# Substitutions in a minibinder against holo-ACP synthase

The target is holo-ACP synthase from Paenibacillus.

Target sequence: MIGVGTDIVNFSHLRAITLVQEDPFIQKTYTPNEIAQAISRPEPFYYYVTRFAGKEAVFKSLAISGEGVSLKEIEILNDAEGRPNVILHGEIAKRVLQSSCAQVKISLSYDTDYAVAFAIAADGRSI

Starting binder sequence: DNVERLLRMSDEELRELVRRYAEKAGMSEREFRTAYNFLKFLVFKFRDNPDDVFMFRMFLYQFLGDDMADFLLRQ

All structures and outcomes below are computed predictions, with no experimental confirmation.

## F59Y, F63H and D66F

This variant's predicted affinity falls below that of the template (the best design so far, here the starting binder). In the template, binder helix 4 places F59 against target F52, E56 and L71, and F63 against target F25 and F52, while binder D66 pairs with target K28. The variant cannot be placed reliably, so the responsible substitution is unknown.

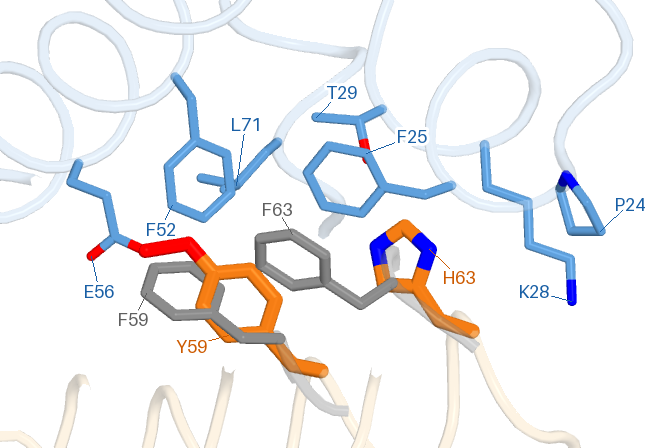
F59Y and F63H near target F25, F52, E56 and L71, with old side chains gray, new ones orange and target residues blue. Here and below, any dashes link polar atoms that lie close in one sampled model; only those that persist from model to model count as bonds in the text.

## R30N and F44I

This variant should bind about as avidly as the template, which is retained. Both positions lie in binder helix 3. Position 30 has no consistent target contact either way. Binder F44 only grazes target N10 and H13, whereas isoleucine rests against H13, without evident benefit.

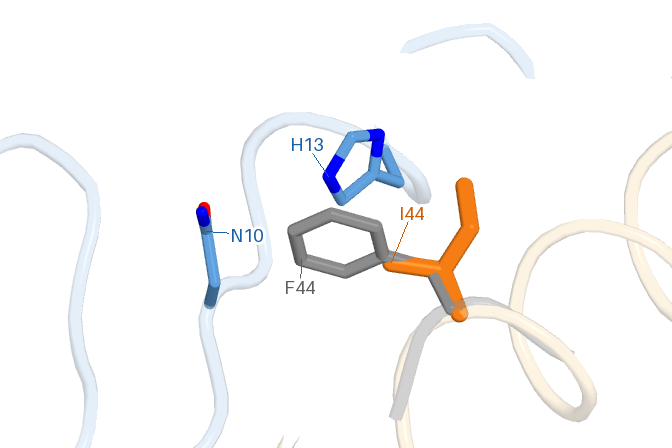
F44I beside target N10 and H13.

## D66Y

According to the prediction, D66Y leaves the binder no better or worse at holding the target, and it is not adopted. This helix 5 position loses its salt bridge to target K28, and tyrosine finds no lasting partner. The bridge therefore appears dispensable.

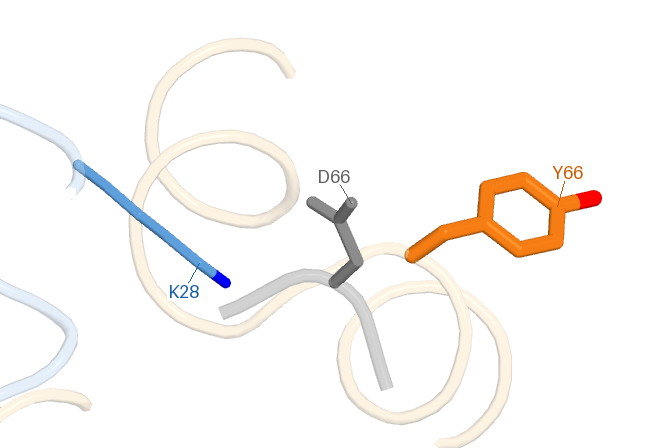
D66Y near target K28.

## F63Y

The F63Y variant should bind more tightly and becomes the template. Binder F63 lies against target F25 and F52. Tyrosine keeps the F25 contact, adds packing and a backbone hydrogen bond with target K28, and hydrogen-bonds to target T29. A ring bearing a hydroxyl plausibly suits this boundary between nonpolar and polar surface.

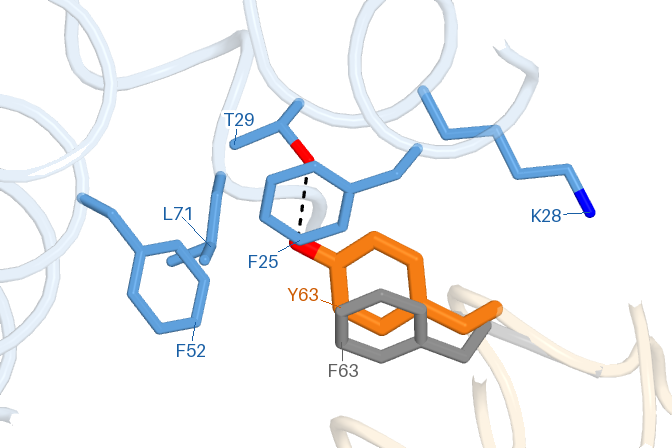
F63Y among target F25, K28, T29, F52 and L71, with the old binder superimposed on the new pose.

## D52V

With D52V, binding is expected to be looser, and the template stands. Binder D52, in the loop between helices 3 and 4, forms a salt bridge with target K60 despite lying near the acidic target D7. The valine variant has no dependable pose, suggesting that the bridge outweighs the repulsion.

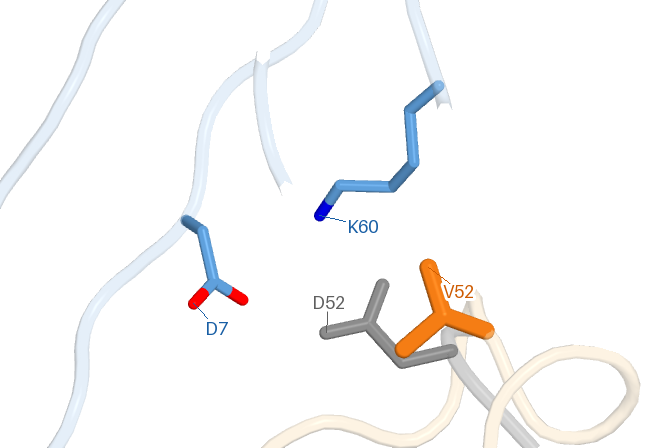
D52V near target D7 and K60.

## K45E and Q62M

This variant shows much poorer predicted binding and is discarded. Binder K45 in helix 3 bridges target D7 and E56, and binder Q62 in helix 4 hydrogen-bonds to the backbone of target K28 and L71. No reliable complex emerges. Glutamate would face two acids and methionine cannot reproduce the amide's bonds, so either may contribute.

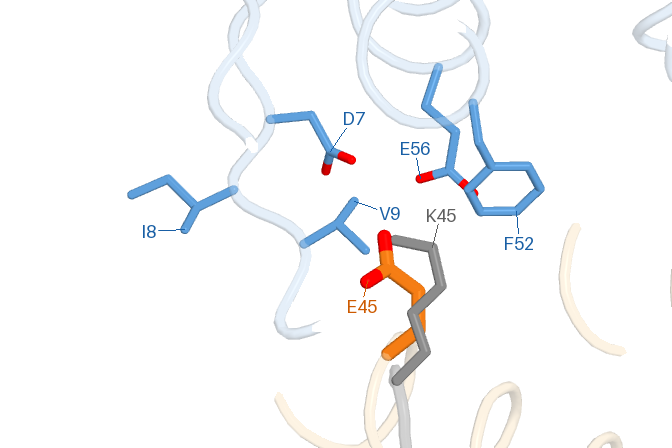
K45E near target D7, F52 and E56.

## K45V, F59Y and Y63I

Predicted affinity sinks far below the template's, and none of these substitutions is kept. Valine cannot form the salt bridges of binder K45, isoleucine lacks the ring and hydroxyl of binder Y63, and F59Y adds a hydroxyl near target F52 and L71. The binding mode is unresolved and the effects inseparable.

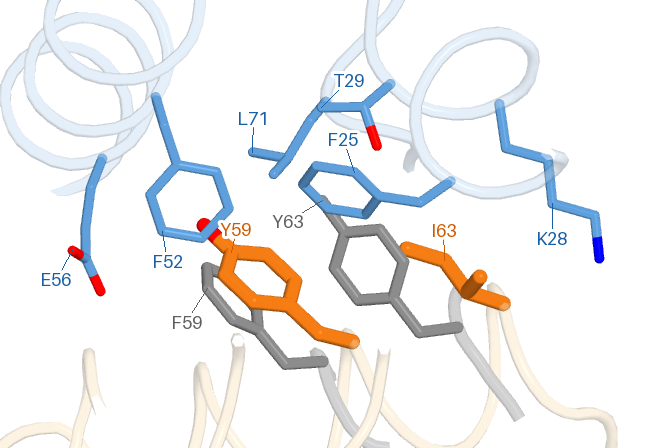
Y63I and F59Y near target F25, T29, F52 and L71.

## F38I, F54D and Q62M

This variant should bind less avidly, so the template remains. Binder F38 in helix 3 loses its packing against target P24 and F25, and binder F54 in helix 4 loses contact with target K60. Binder M62 still touches target S70 but lacks glutamine's backbone hydrogen bonds. Any of these losses could matter.

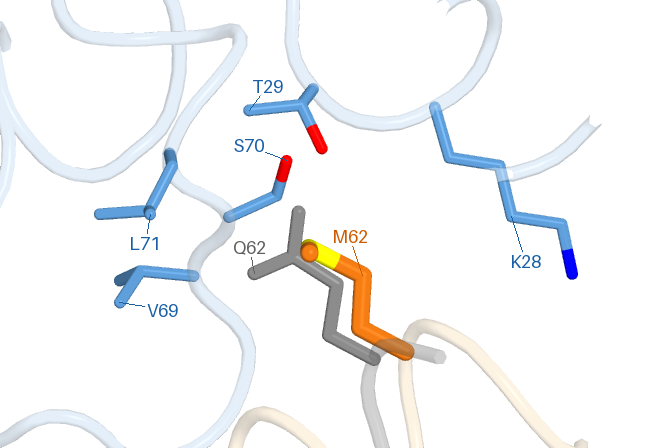
Q62M near target K28, S70 and L71.

## F41Y, F59Q and Y63A

The prediction makes this variant worse at holding the target, and it is set aside. In the template, binder F41 in helix 3 contacts target L14 and F52, beside the surface covered by binder F59 and Y63. Adding polarity at two sites and removing the third ring may disrupt this nonpolar cluster, although the variant's placement is too uncertain to tell.

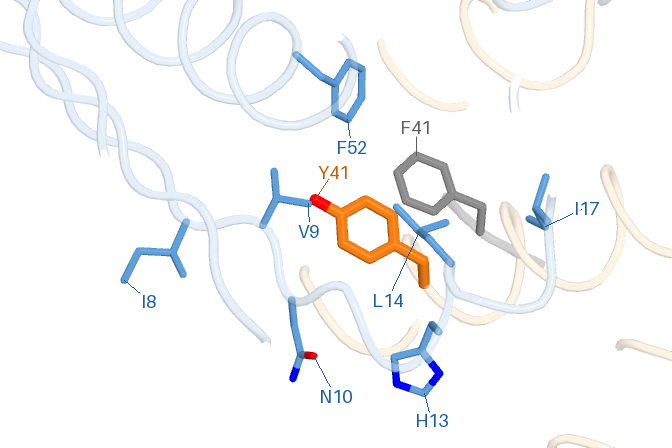
F41Y near target H13, L14, I17 and F52.

## D52A and Q62L

This variant should bind far less tightly than the template and is dropped. Alanine cannot pair with target K60, and leucine's side chain cannot hydrogen-bond to the target backbone. No trustworthy pose is obtained, as with the earlier removal of the binder D52 charge alone.

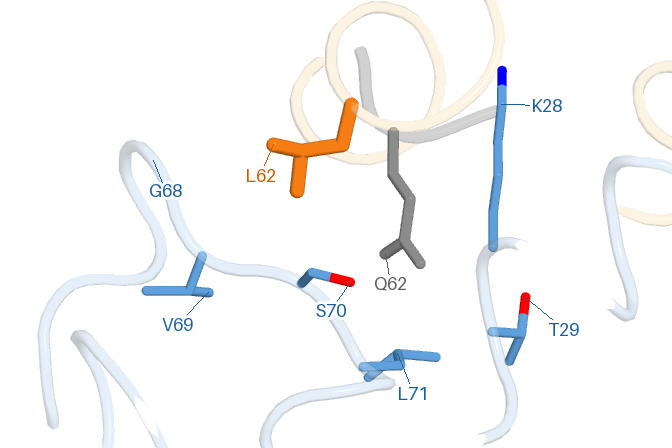
Q62L near target K28, S70 and L71.

## F38I, F44L and M58F

With these substitutions, binding is predicted to tighten, and all three enter the template. In binder helix 4, M58 contacts target F59 and G66, while phenylalanine also reaches target V69 and L71. Binder I38 makes only a glancing contact with target I17, and binder L44 keeps target H13. Fuller coverage of the nonpolar patch by F58 is a plausible explanation, but no variant isolates it.

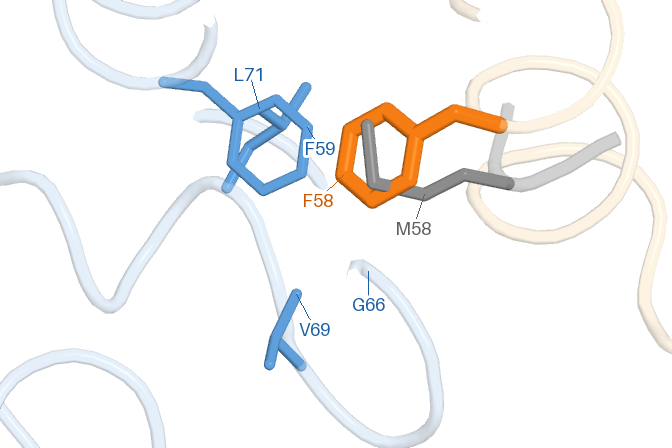
M58F against target F59, G66, V69 and L71.

## N37Q, L44W and F46L

This variant shows poorer computed binding and is not carried forward. Within binder helix 3, Q37 skims target A16 and I17 as asparagine does, W44 retains target H13, and L46 loses a marginal contact with target E56. These small differences do not explain the decline.

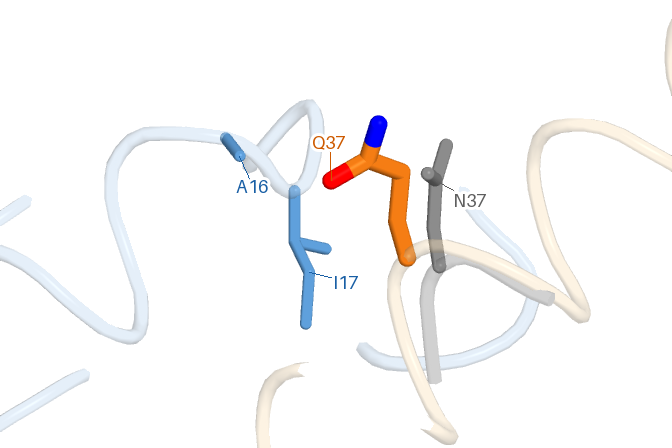
N37Q beside target A16 and I17.

## F41H and F46L

The modelled affinity drops far below the template's, and the variant is rejected. Binder F41 here contacts target H13, L14, I17, F25 and F52. Histidine hydrogen-bonds to H13 and touches V9 and F52, but loses L14, I17 and F25, and the pose shifts. A smaller, polar ring probably fits this hydrophobic site poorly, although F46L, which again loses target E56, may contribute.

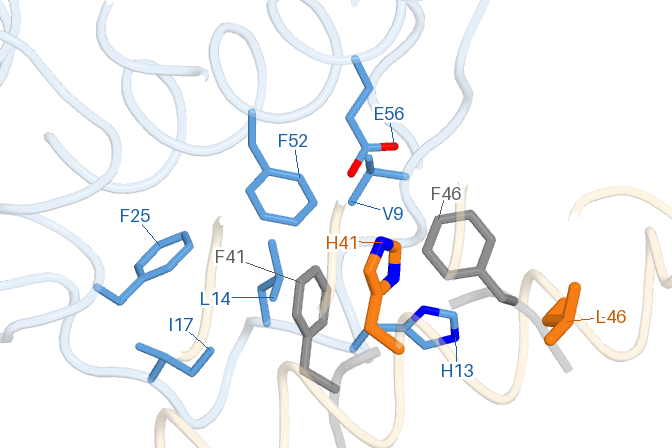
F41H and F46L near target H13, L14, F25, F52 and E56.

## D52E, F59D and Y63F

This variant should bind about as well as the template, which is kept. Binder E52 preserves the bridge to target K60. Binder F63 still contacts target F25, F52 and L71, without tyrosine's hydrogen bonds. Binder D59 gives up phenylalanine's packing and sits near the like-charged target E56. The contacts do not explain this tolerance, but the ring at binder position 59 appears replaceable in this combination.

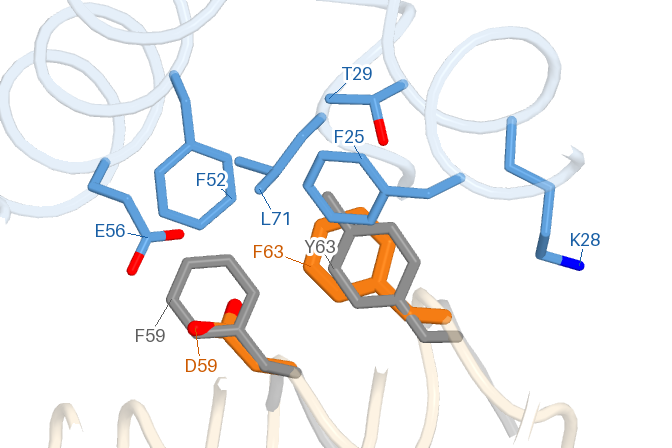
Y63F and F59D near target F25, T29, F52, E56 and L71.

## R5K, D52E and F54S

By prediction, this variant holds the target less well, and the template is unchanged. Binder E52 again pairs with target K60, while binder positions 5 (helix 1) and 54 have no persistent target contact before or after. The interface offers no clear reason for the loss.

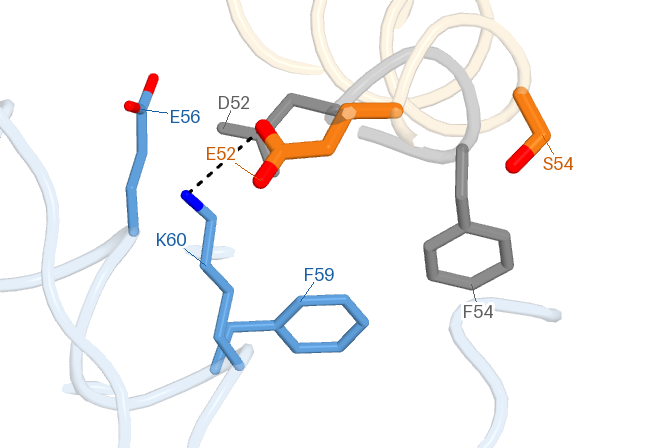
D52E and F54S near target E56, F59 and K60.

## Y63K

The Y63K variant should bind far less tightly and is not retained. Binder Y63 here packs against target F25, K28, F52 and L71 and hydrogen-bonds to K28 and T29. With lysine, the complex cannot be modelled reliably. Losing the ring and placing a positive charge on a largely nonpolar surface near target K28 are likely causes.

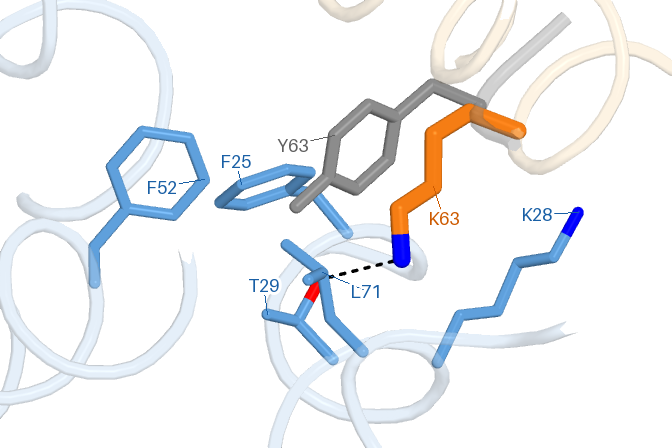
Y63K near target F25, K28, T29, F52 and L71.

## A35S and K40D

With this pair, binding is expected to be tighter, and the variant becomes the template. Neither helix 3 position previously holds a stable target contact, and binder S35 still has none. Binder D40 forms a salt bridge with target R15, as now does binder D11 in helix 2. Charge complementarity probably helps, although A35S is not tested separately.

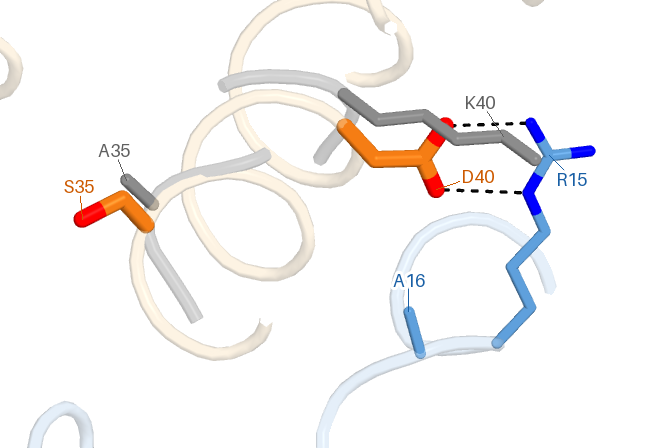
K40D and A35S, with target R15 and A16.

## D40E and F46Q

This variant shows poorer predicted binding, so the template stays. Binder E40 keeps its bridge to target R15, but binder D11 and L44 lose contact with that arginine, and binder K45 loses a hydrogen bond to the target I8 backbone. Binder Q46 no longer brushes target E56. The longer acid may displace R15, or F46Q may be responsible.

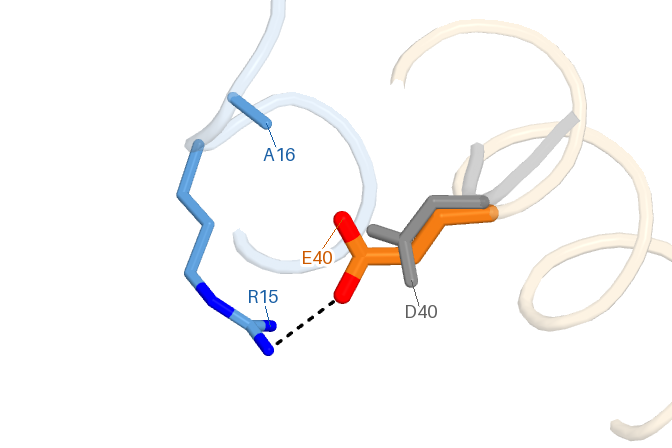
D40E near target R15 and A16.

## The final design and the target's preferences

The best design overall carries A35S, F38I, K40D, F44L, M58F and F63Y. It has a confidently modelled interface and is predicted to bind far better than the starting binder.

Final binder sequence: DNVERLLRMSDEELRELVRRYAEKAGMSEREFRTSYNILDFLVLKFRDNPDDVFMFRFFLYQYLGDDMADFLLRQ

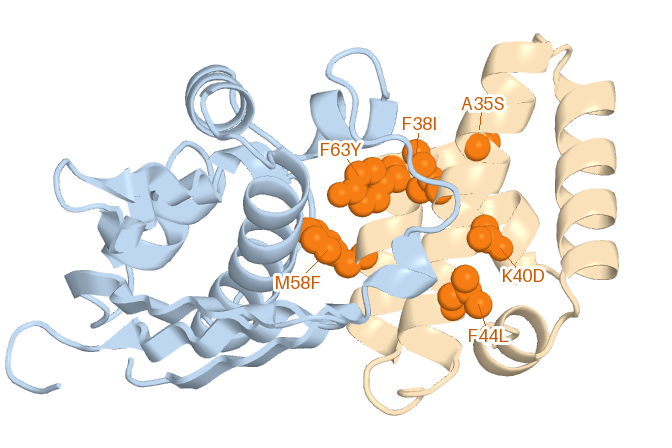
The whole final complex, with the target pale blue, the binder pale orange and side chains differing from the start as orange spheres.

The predictions favor aromatic side chains over the target's nonpolar surface: binder F41 against target L14, I17, F25 and F52, binder F58 against target F59, V69 and L71, and binder Y63 between target F25 and T29. Tyrosine at 63 is the only gain traced to a single substitution. Binder F59 also packs here but appears less essential, and D66 appears dispensable.

Around this core, the predictions favor complementary polar groups: binder K45 facing target D7 and E56, an acid at binder position 52 facing target K60, binder D40 facing target R15, and binder Q62 hydrogen-bonding to the backbone around target L71.

They most directly disfavor lysine at binder position 63 and valine at 52. Replacing binder F41, K45, F46 or Q62 also consistently accompanies weaker predicted binding, although each is changed only in combination with other substitutions.